# Fitting a minibinder to Desulfocapsaceae thioredoxin 1

This site on thioredoxin 1 from Desulfocapsaceae mixes two kinds of chemistry. Valines, prolines and a methionine offer nonpolar surface, while lysines, an arginine and a glutamate carry charges that need water or a polar partner. A binder has to cover the former without stranding the latter.

Target sequence: MEEKITLLNRESFGEFVKNNDCLVAFFKSKCPNCKVLLKVMEKCKAGRPEIAMACISSEDEEAVARMLAIGRVPTVLVYKGGEEKTRKSGVMKPAELEDLYLRA

Starting minibinder, 66 residues: GDDDDELFEKFVEILDENYDEDSSAEDFLKLLKKIYYKVKKLPNSESFKWLIEFLKDLIEDIEESQ

Here is the predicted structure of the unmutated complex.
């Protein structure tokens, strides 16, 4: 059973969001709030393993972050049917993250 | 449940107001530990089990990356 959050780069981002209804978090390596959000995503994934979840470094993949106008981290995006449905910046509790996905 | 949610919301508010992508990991770890020990010592700490375990796991992850 896969229960991990997939690390994406510029080559895998497009294919991942095209082929999965998913949550994708933008992060930086020295970002306390990003560590909190990623832990929240981990807890949410444990309760809802069917939700595809990924993360991508805005500092390593600046072109992707710029194309999507990612202004701050952490920012989580919801993709469904290959299209961004919504996004939210900052930390949130697991129930809010789940609702963000389910309601999109 | 409700006590966990309310306290987690307060924690998130503190993070959003005081910590960002450039904040020190050591200062953040100190905050997490302070909150963790305070919540563990509350008379009704059973109502905060989820938050206590969340903080414990997060603290461990940060310490392992140091």

All structures and binding changes described here come from computational prediction, with no laboratory measurement. Each variant is made from the working design, the best one so far, and compared with it. Residues belong to the binder unless marked as the target's.

## 1. Positions 11 and 61

With p.Phe11Glu in helix 1 and p.Asp61Gln in helix 3, predicted binding is greatly reduced. In the starting design, Phe11 rests against target Val36 and Asp61 forms a salt bridge with target Lys39. The variant cannot be placed reliably on the target. Putting a charge on nonpolar surface and neutralizing an ion pair are both plausible costs.

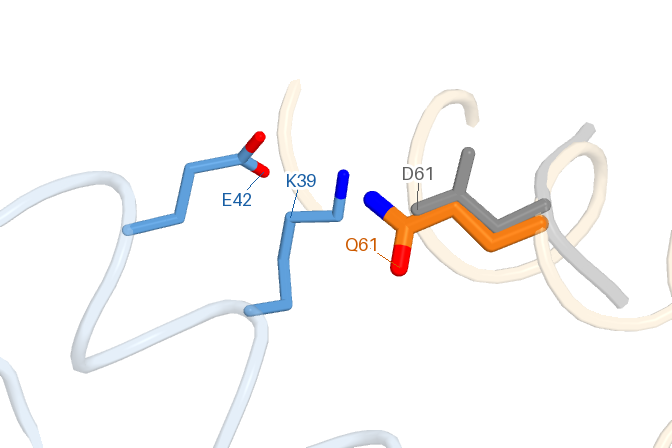
p.Asp61Gln overlaid on the earlier pose, with the old side chain gray, the new one orange, and target Lys39 and Glu42 blue. Each close-up shows one of several predicted models, with close polar atoms joined by dashes; the description keeps to bonds found in a majority of the models.

## 2. Positions 16 and 19

The replacements p.Asp16Glu in helix 1 and p.Tyr19Phe in the following loop have a positive predicted effect. Both original residues only graze the target. Glu16, longer by one methylene, now reaches target Arg72 for a salt bridge, while Phe19, lacking the hydroxyl, settles against the nonpolar ring of target Pro32. Either gain may outweigh the loss of Ser23's contact with that proline. Both replacements enter the working design.

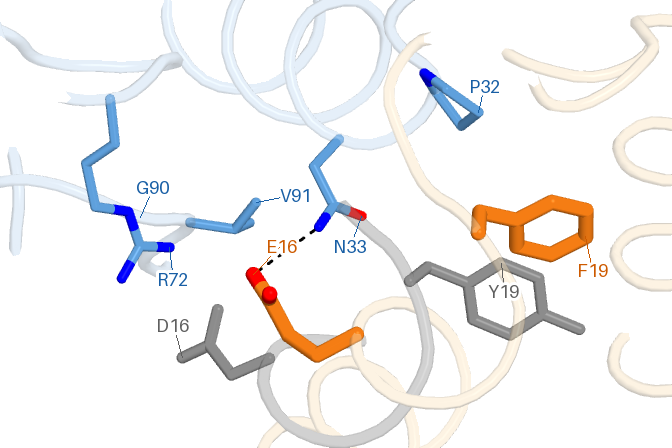
p.Asp16Glu and p.Tyr19Phe with target Pro32, Asn33, Arg72 and Val91.

## 3. Positions 58 and 61

Combining p.Leu58Trp and p.Asp61Glu in helix 3 reduces predicted binding. Leu58 touches target Lys39, and tryptophan spreads onto target Lys35 and Val36 as well. Glu61 keeps the same charged neighbors as aspartate. Elsewhere, Phe54 leaves target Val36 and Glu21 loses its salt bridge to target Lys28, suggesting that the bulky ring gains contacts at the expense of the wider fit.

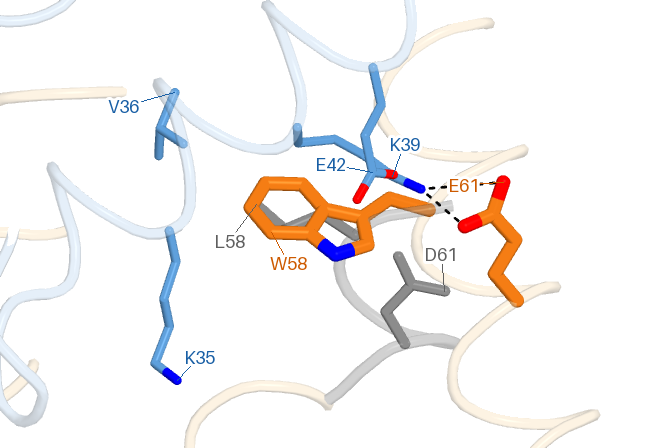
p.Leu58Trp and p.Asp61Glu with target Lys35, Val36, Lys39 and Glu42.

## 4. Positions 12 and 15

Helix 1 receives p.Val12Leu and p.Leu15Val, and predicted binding is improved. Where Val12 meets only target Val91, leucine extends along that loop to target Met92 and Lys93. The smaller Val15 retains target Val36 and adds target Asn33. Redistributing the bulk may seat the helix better, since Glu16 also comes to rest on target Val91. Both replacements are kept.

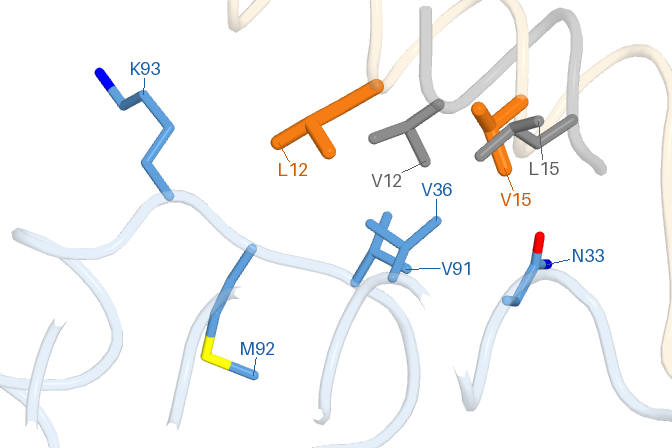
p.Val12Leu and p.Leu15Val with target Asn33, Val36, Val91, Met92 and Lys93.

## 5. Positions 16 and 54

The predicted effect of p.Glu16Ser with p.Phe54Pro is strongly negative. In the working design, Glu16 hydrogen-bonds to the backbone of target Val91, and Phe54 lies among target Val36, Lys39, Val40 and Lys43. No dependable arrangement emerges for the variant. Proline removes the aromatic surface and probably distorts helix 3, while serine may be too short for the hydrogen bond.

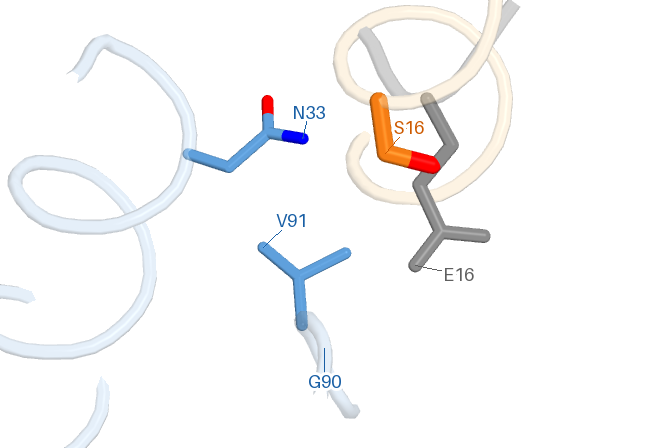
p.Glu16Ser overlaid on the earlier pose, beside target Asn33, Gly90 and Val91.

## 6. Positions 8, 15 and 28

Together, p.Phe8Lys, p.Val15Glu and p.Phe28Ile sharply reduce predicted binding. Beforehand, Phe8 covers target Val40, Lys93 and Pro94, Val15 meets target Asn33 and Val36, and Phe28 in helix 2 touches target Pro32, Lys35 and Val36. The variant's placement is uncertain. Two new charges and a smaller side chain at 28 probably undermine this largely nonpolar contact, though their shares cannot be separated.

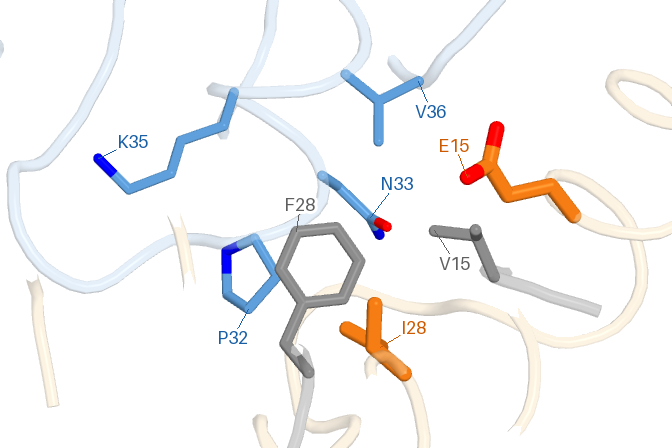
p.Phe28Ile and p.Val15Glu with target Pro32, Asn33, Lys35 and Val36.

## 7. Positions 9 and 23

After p.Glu9Ala in helix 1 and p.Ser23Asp in the loop, predicted binding is essentially unchanged. Alanine removes a negative charge near target Glu96, and Glu21 gains a hydrogen bond to the backbone of target Val73. However, Asp23 only brushes target Pro32, against which serine sits snugly. Small gains and losses may cancel, and neither replacement is kept.

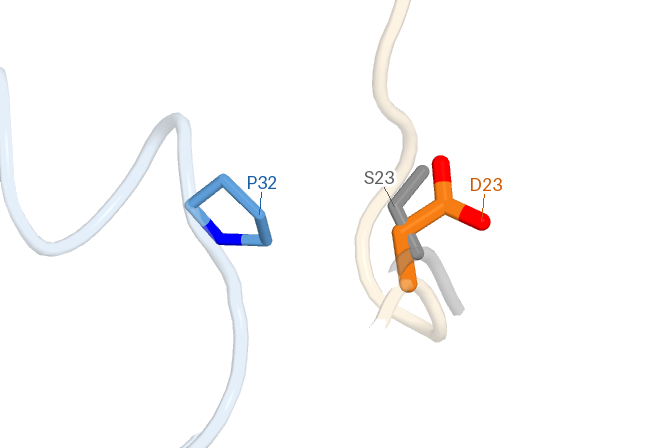
p.Ser23Asp beside target Pro32.

## 8. Positions 21 and 61

The variant carrying p.Glu21Asp and p.Asp61Leu shows greatly reduced predicted binding. In the loop, the shorter Asp21 still pairs with target Lys28 and touches target Val73, but no longer reaches target Cys31. Leu61 lies against target Lys39 without balancing its charge, and Phe11 slips off target Val36. The lost reach and the lost salt bridge could both contribute.

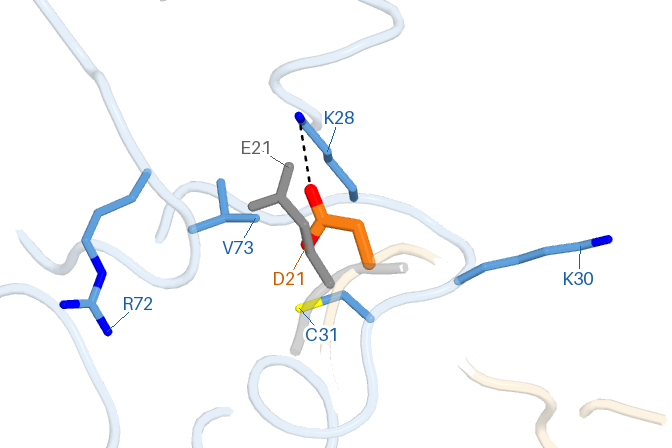
p.Glu21Asp with target Lys28, Lys30, Cys31, Arg72 and Val73.

## 9. Positions 5, 54 and 57

Introducing p.Asp5Glu, p.Phe54Asp and p.Asp57Ala has a strongly negative predicted effect. The working design pairs Asp5 with target Lys93 and Asp57 with target Lys43, whereas the variant has no trustworthy bound structure. Alanine cannot form a salt bridge. Aspartate at 54 might seem suited to the nearby lysines, but it would also face target Val36 and Val40, where burying a charge is probably costly.

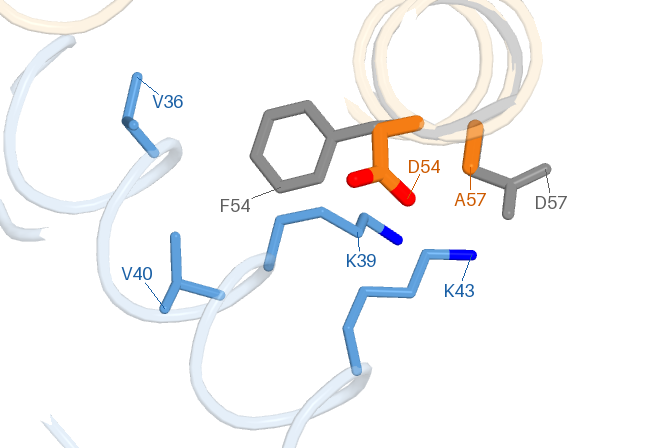
p.Phe54Asp and p.Asp57Ala overlaid on the earlier pose, with target Val36, Lys39, Val40 and Lys43.

## 10. Positions 21, 57 and 62

With p.Glu21Met, p.Asp57Phe and p.Ile62Glu, predicted binding is much reduced. Met21 gives up the salt bridge to target Lys28 and moves to target Lys30. Phe57 touches target Lys39 and Lys43 but offers no countercharge. Glu62 turns a nonpolar contact with target Lys35 into an ion pair, and the whole binder shifts. The new pair apparently cannot compensate for the other changes.

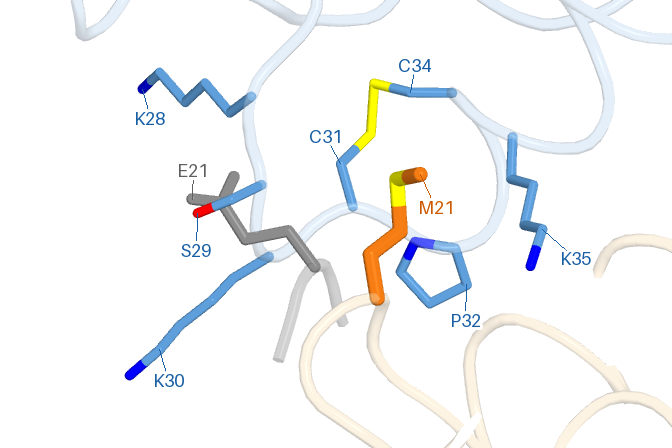
p.Glu21Met, with the old binder overlaid on the new pose, near target Lys28, Lys30, Cys31 and Pro32.

## 11. Position 12

On its own, p.Leu12Trp greatly reduces predicted binding. Tryptophan keeps leucine's contacts with target Val91, Met92 and Lys93 and adds target Val36 and Val40. Yet Glu21 loses hold of target Lys28 and Cys31. The large ring may act as a wedge, touching more surface locally while loosening a distant part of the interface.

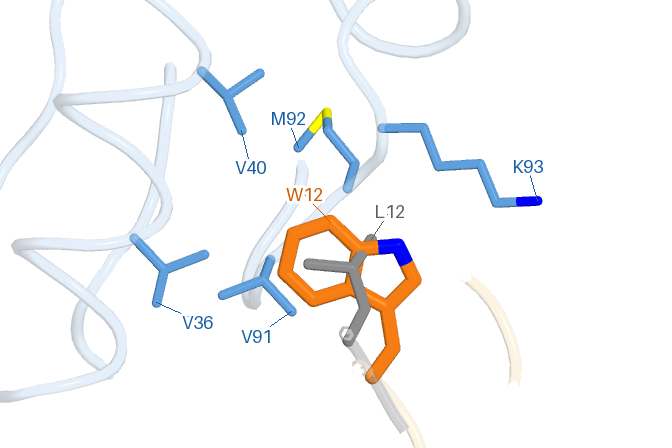
p.Leu12Trp with target Val36, Val40, Val91, Met92 and Lys93.

## 12. Positions 21 and 28

Pairing p.Glu21Asp with p.Phe28Gln gives a negative predicted effect. This time Asp21 loses the salt bridge to target Lys28 and only skims the surface. Gln28 stays on target Pro32 and hydrogen-bonds to target Lys35, but lacks phenylalanine's contact with target Val36. Phe11 also leaves that valine, so the new polar bond seems a poor exchange.

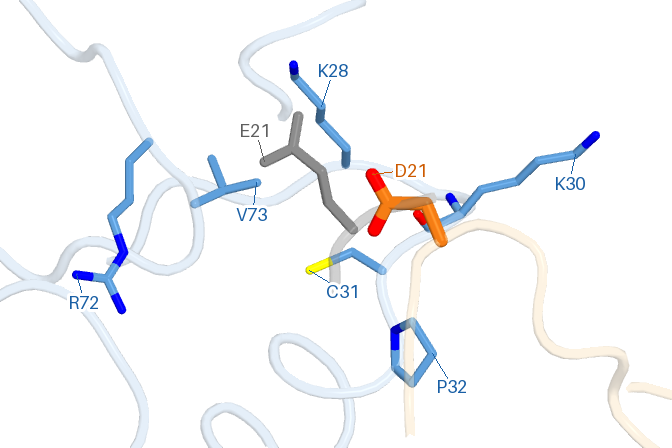
p.Glu21Asp near target Lys28, Lys30, Cys31, Pro32 and Val73.

## 13. Position 7

The single replacement p.Leu7Ala in helix 1 improves predicted binding. Neither side chain makes a lasting contact with the target, so the contacts do not explain the result. An indirect effect on how the binder's helices sit together is possible. Ala7 joins the working design.

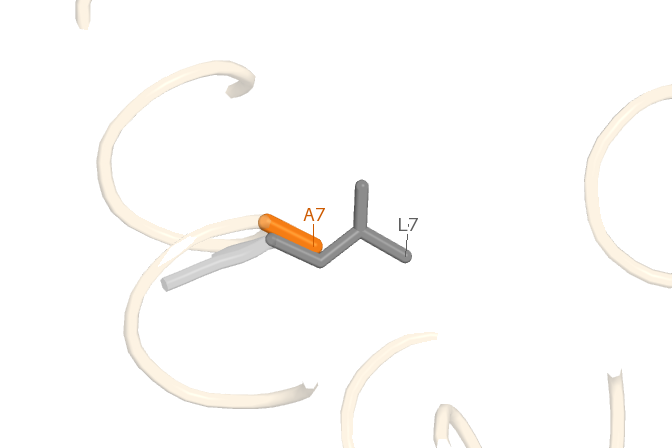
p.Leu7Ala, with no target residue near enough to draw.

## 14. Positions 11 and 20

For p.Phe11Ile with p.Asp20Val, the predicted effect is strongly negative. Isoleucine fails to hold phenylalanine's contact with target Val36, suggesting that hydrophobicity alone is not enough at 11. In the loop, Val20 loses aspartate's glancing contact with target Pro32. Val15 and Glu21 also withdraw from target Asn33 and Cys31, respectively, and either replacement could be responsible.

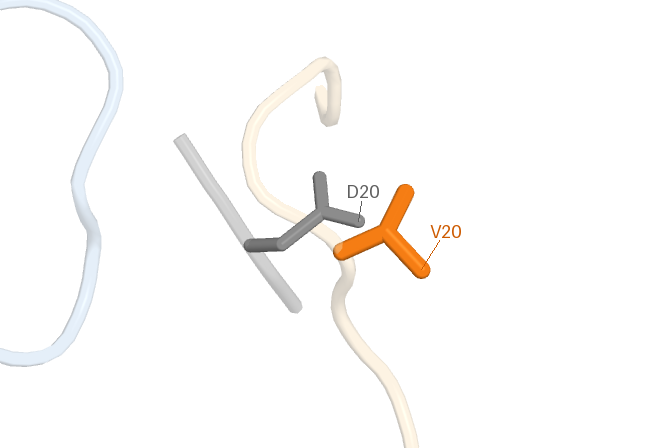
p.Asp20Val, with the old binder overlaid on the new pose and no target residue within drawing range.

## 15. Positions 5 and 58

When p.Asp5Glu accompanies p.Leu58Gln, predicted binding is severely reduced. In the working design, Asp5 pairs with target Lys93 and Leu58 leans on target Lys35. The modelled variant is too uncertain for its contacts to be read. Glutamine may suit the lysine's hydrocarbon stem less well than leucine does, but the longer acid at 5 is never tested alone and could also matter.

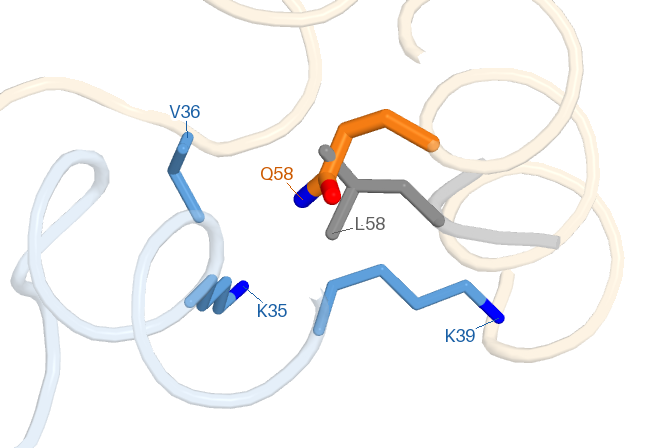
p.Leu58Gln with target Lys35, Val36 and Lys39.

## 16. Positions 57 and 65

In helix 3, p.Asp57Glu and p.Ser65Asp have a positive predicted effect. Glu57 keeps the salt bridge to target Lys43 and adds one to target Lys39, although it also approaches target Glu42. Asp65 pairs with target Lys35, where serine has no stable partner. Matching acids to this row of lysines probably outweighs the repulsion. Both replacements carry forward.

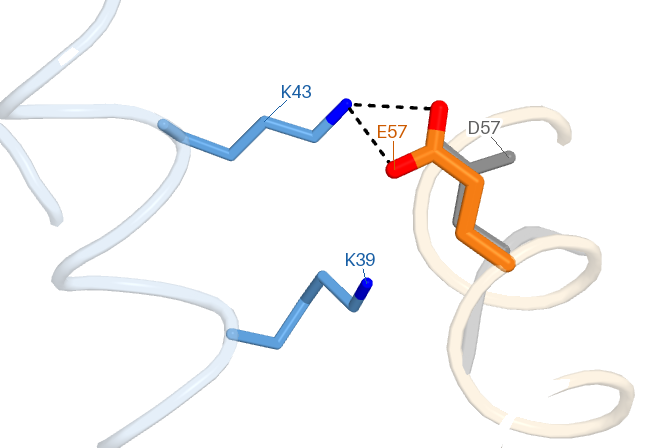
p.Asp57Glu with target Lys39 and Lys43.

## 17. Positions 8 and 61

The replacements p.Phe8His and p.Asp61Glu leave predicted binding greatly reduced. The smaller, more polar histidine retains target Pro94 but loses target Val40 and Lys93. Asp5, Phe11 and Phe19 lose contacts too. Glu61 preserves the salt bridge to target Lys39, which points toward position 8, although both variants containing Glu61 fare poorly.

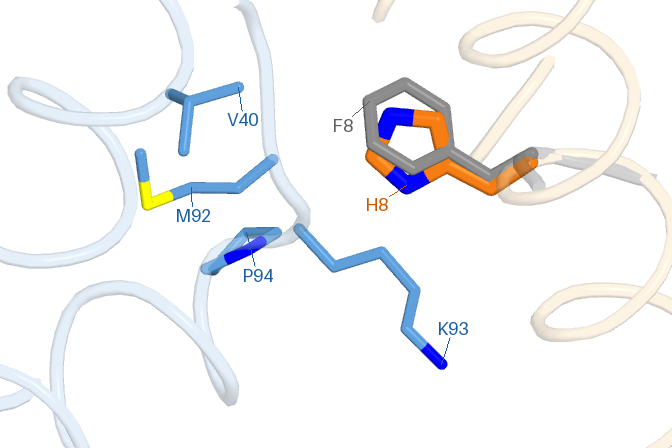
p.Phe8His with target Val40, Met92, Lys93 and Pro94.

## 18. Positions 9, 25 and 62

With p.Glu9Ser, p.Ala25Leu and p.Ile62Val, predicted binding is improved. Leu25 in helix 2 reaches target Lys30, Pro32 and Lys35, where alanine makes no persistent contact. The shorter Val62 largely releases target Lys35, while Asp65 settles against it and gains a backbone hydrogen bond with target Lys30. Ser9 hydrogen-bonds to target Lys93, replacing the salt bridge that Glu9 makes by this stage. The added packing is a plausible cause, though no replacement is isolated. All three are kept.

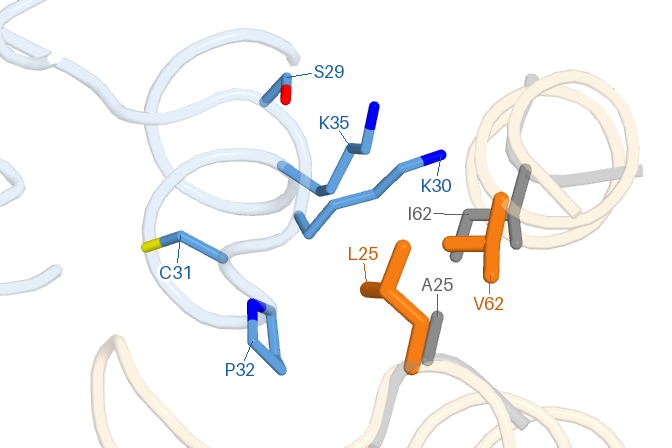
p.Ala25Leu and p.Ile62Val with target Ser29, Lys30, Cys31, Pro32 and Lys35.

## The resulting design

Variant 18 is the best overall, with predicted binding greatly improved over the start.

Final sequence: GDDDDEAFSKFLEIVEENFDEDSSLEDFLKLLKKIYYKVKKLPNSESFKWLIEFLKELIEDVEEDQ

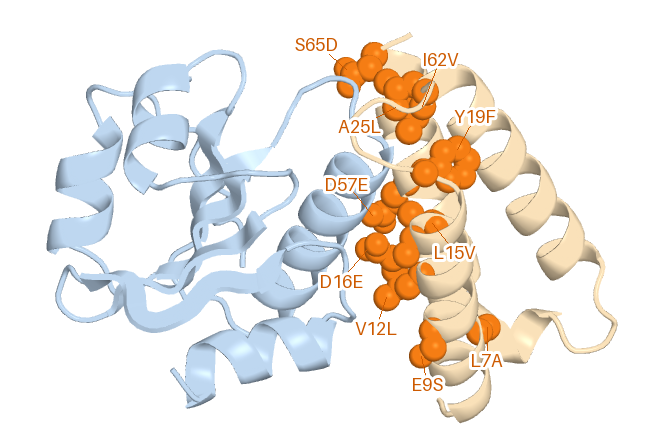
The final complex, with the target pale blue, the binder pale orange and the side chains that differ from the start as orange spheres.

## What this target wants from a binder

The predictions favor a nonpolar center over target Pro32, Val36, Val40 and the stretch from Val91 to Pro94. The binder supplies phenylalanines at 8, 11, 19, 28 and 54, tryptophan at 50, and leucines at 12, 25 and 58. Size matters as well as hydrophobicity, most clearly at 12, where leucine is predicted to do far better than tryptophan.

Around this center, the predictions favor acids of suitable length facing the target's lysines: Asp5 for target Lys93, Glu21 for target Lys28, Glu57 for target Lys39 and Lys43, Asp61 for target Lys39, and Asp65 for target Lys35. Glu16 and Glu21 also hydrogen-bond to the target's backbone.

The changes to avoid, judging mostly from combined replacements, are polar or charged side chains at the central phenylalanines, proline within helix 3, tryptophan at 12 or 58, a shorter side chain at 21, and loss of the charges at 21, 57 or 61. An added contact is most promising when the rest of the modelled interface stays in place.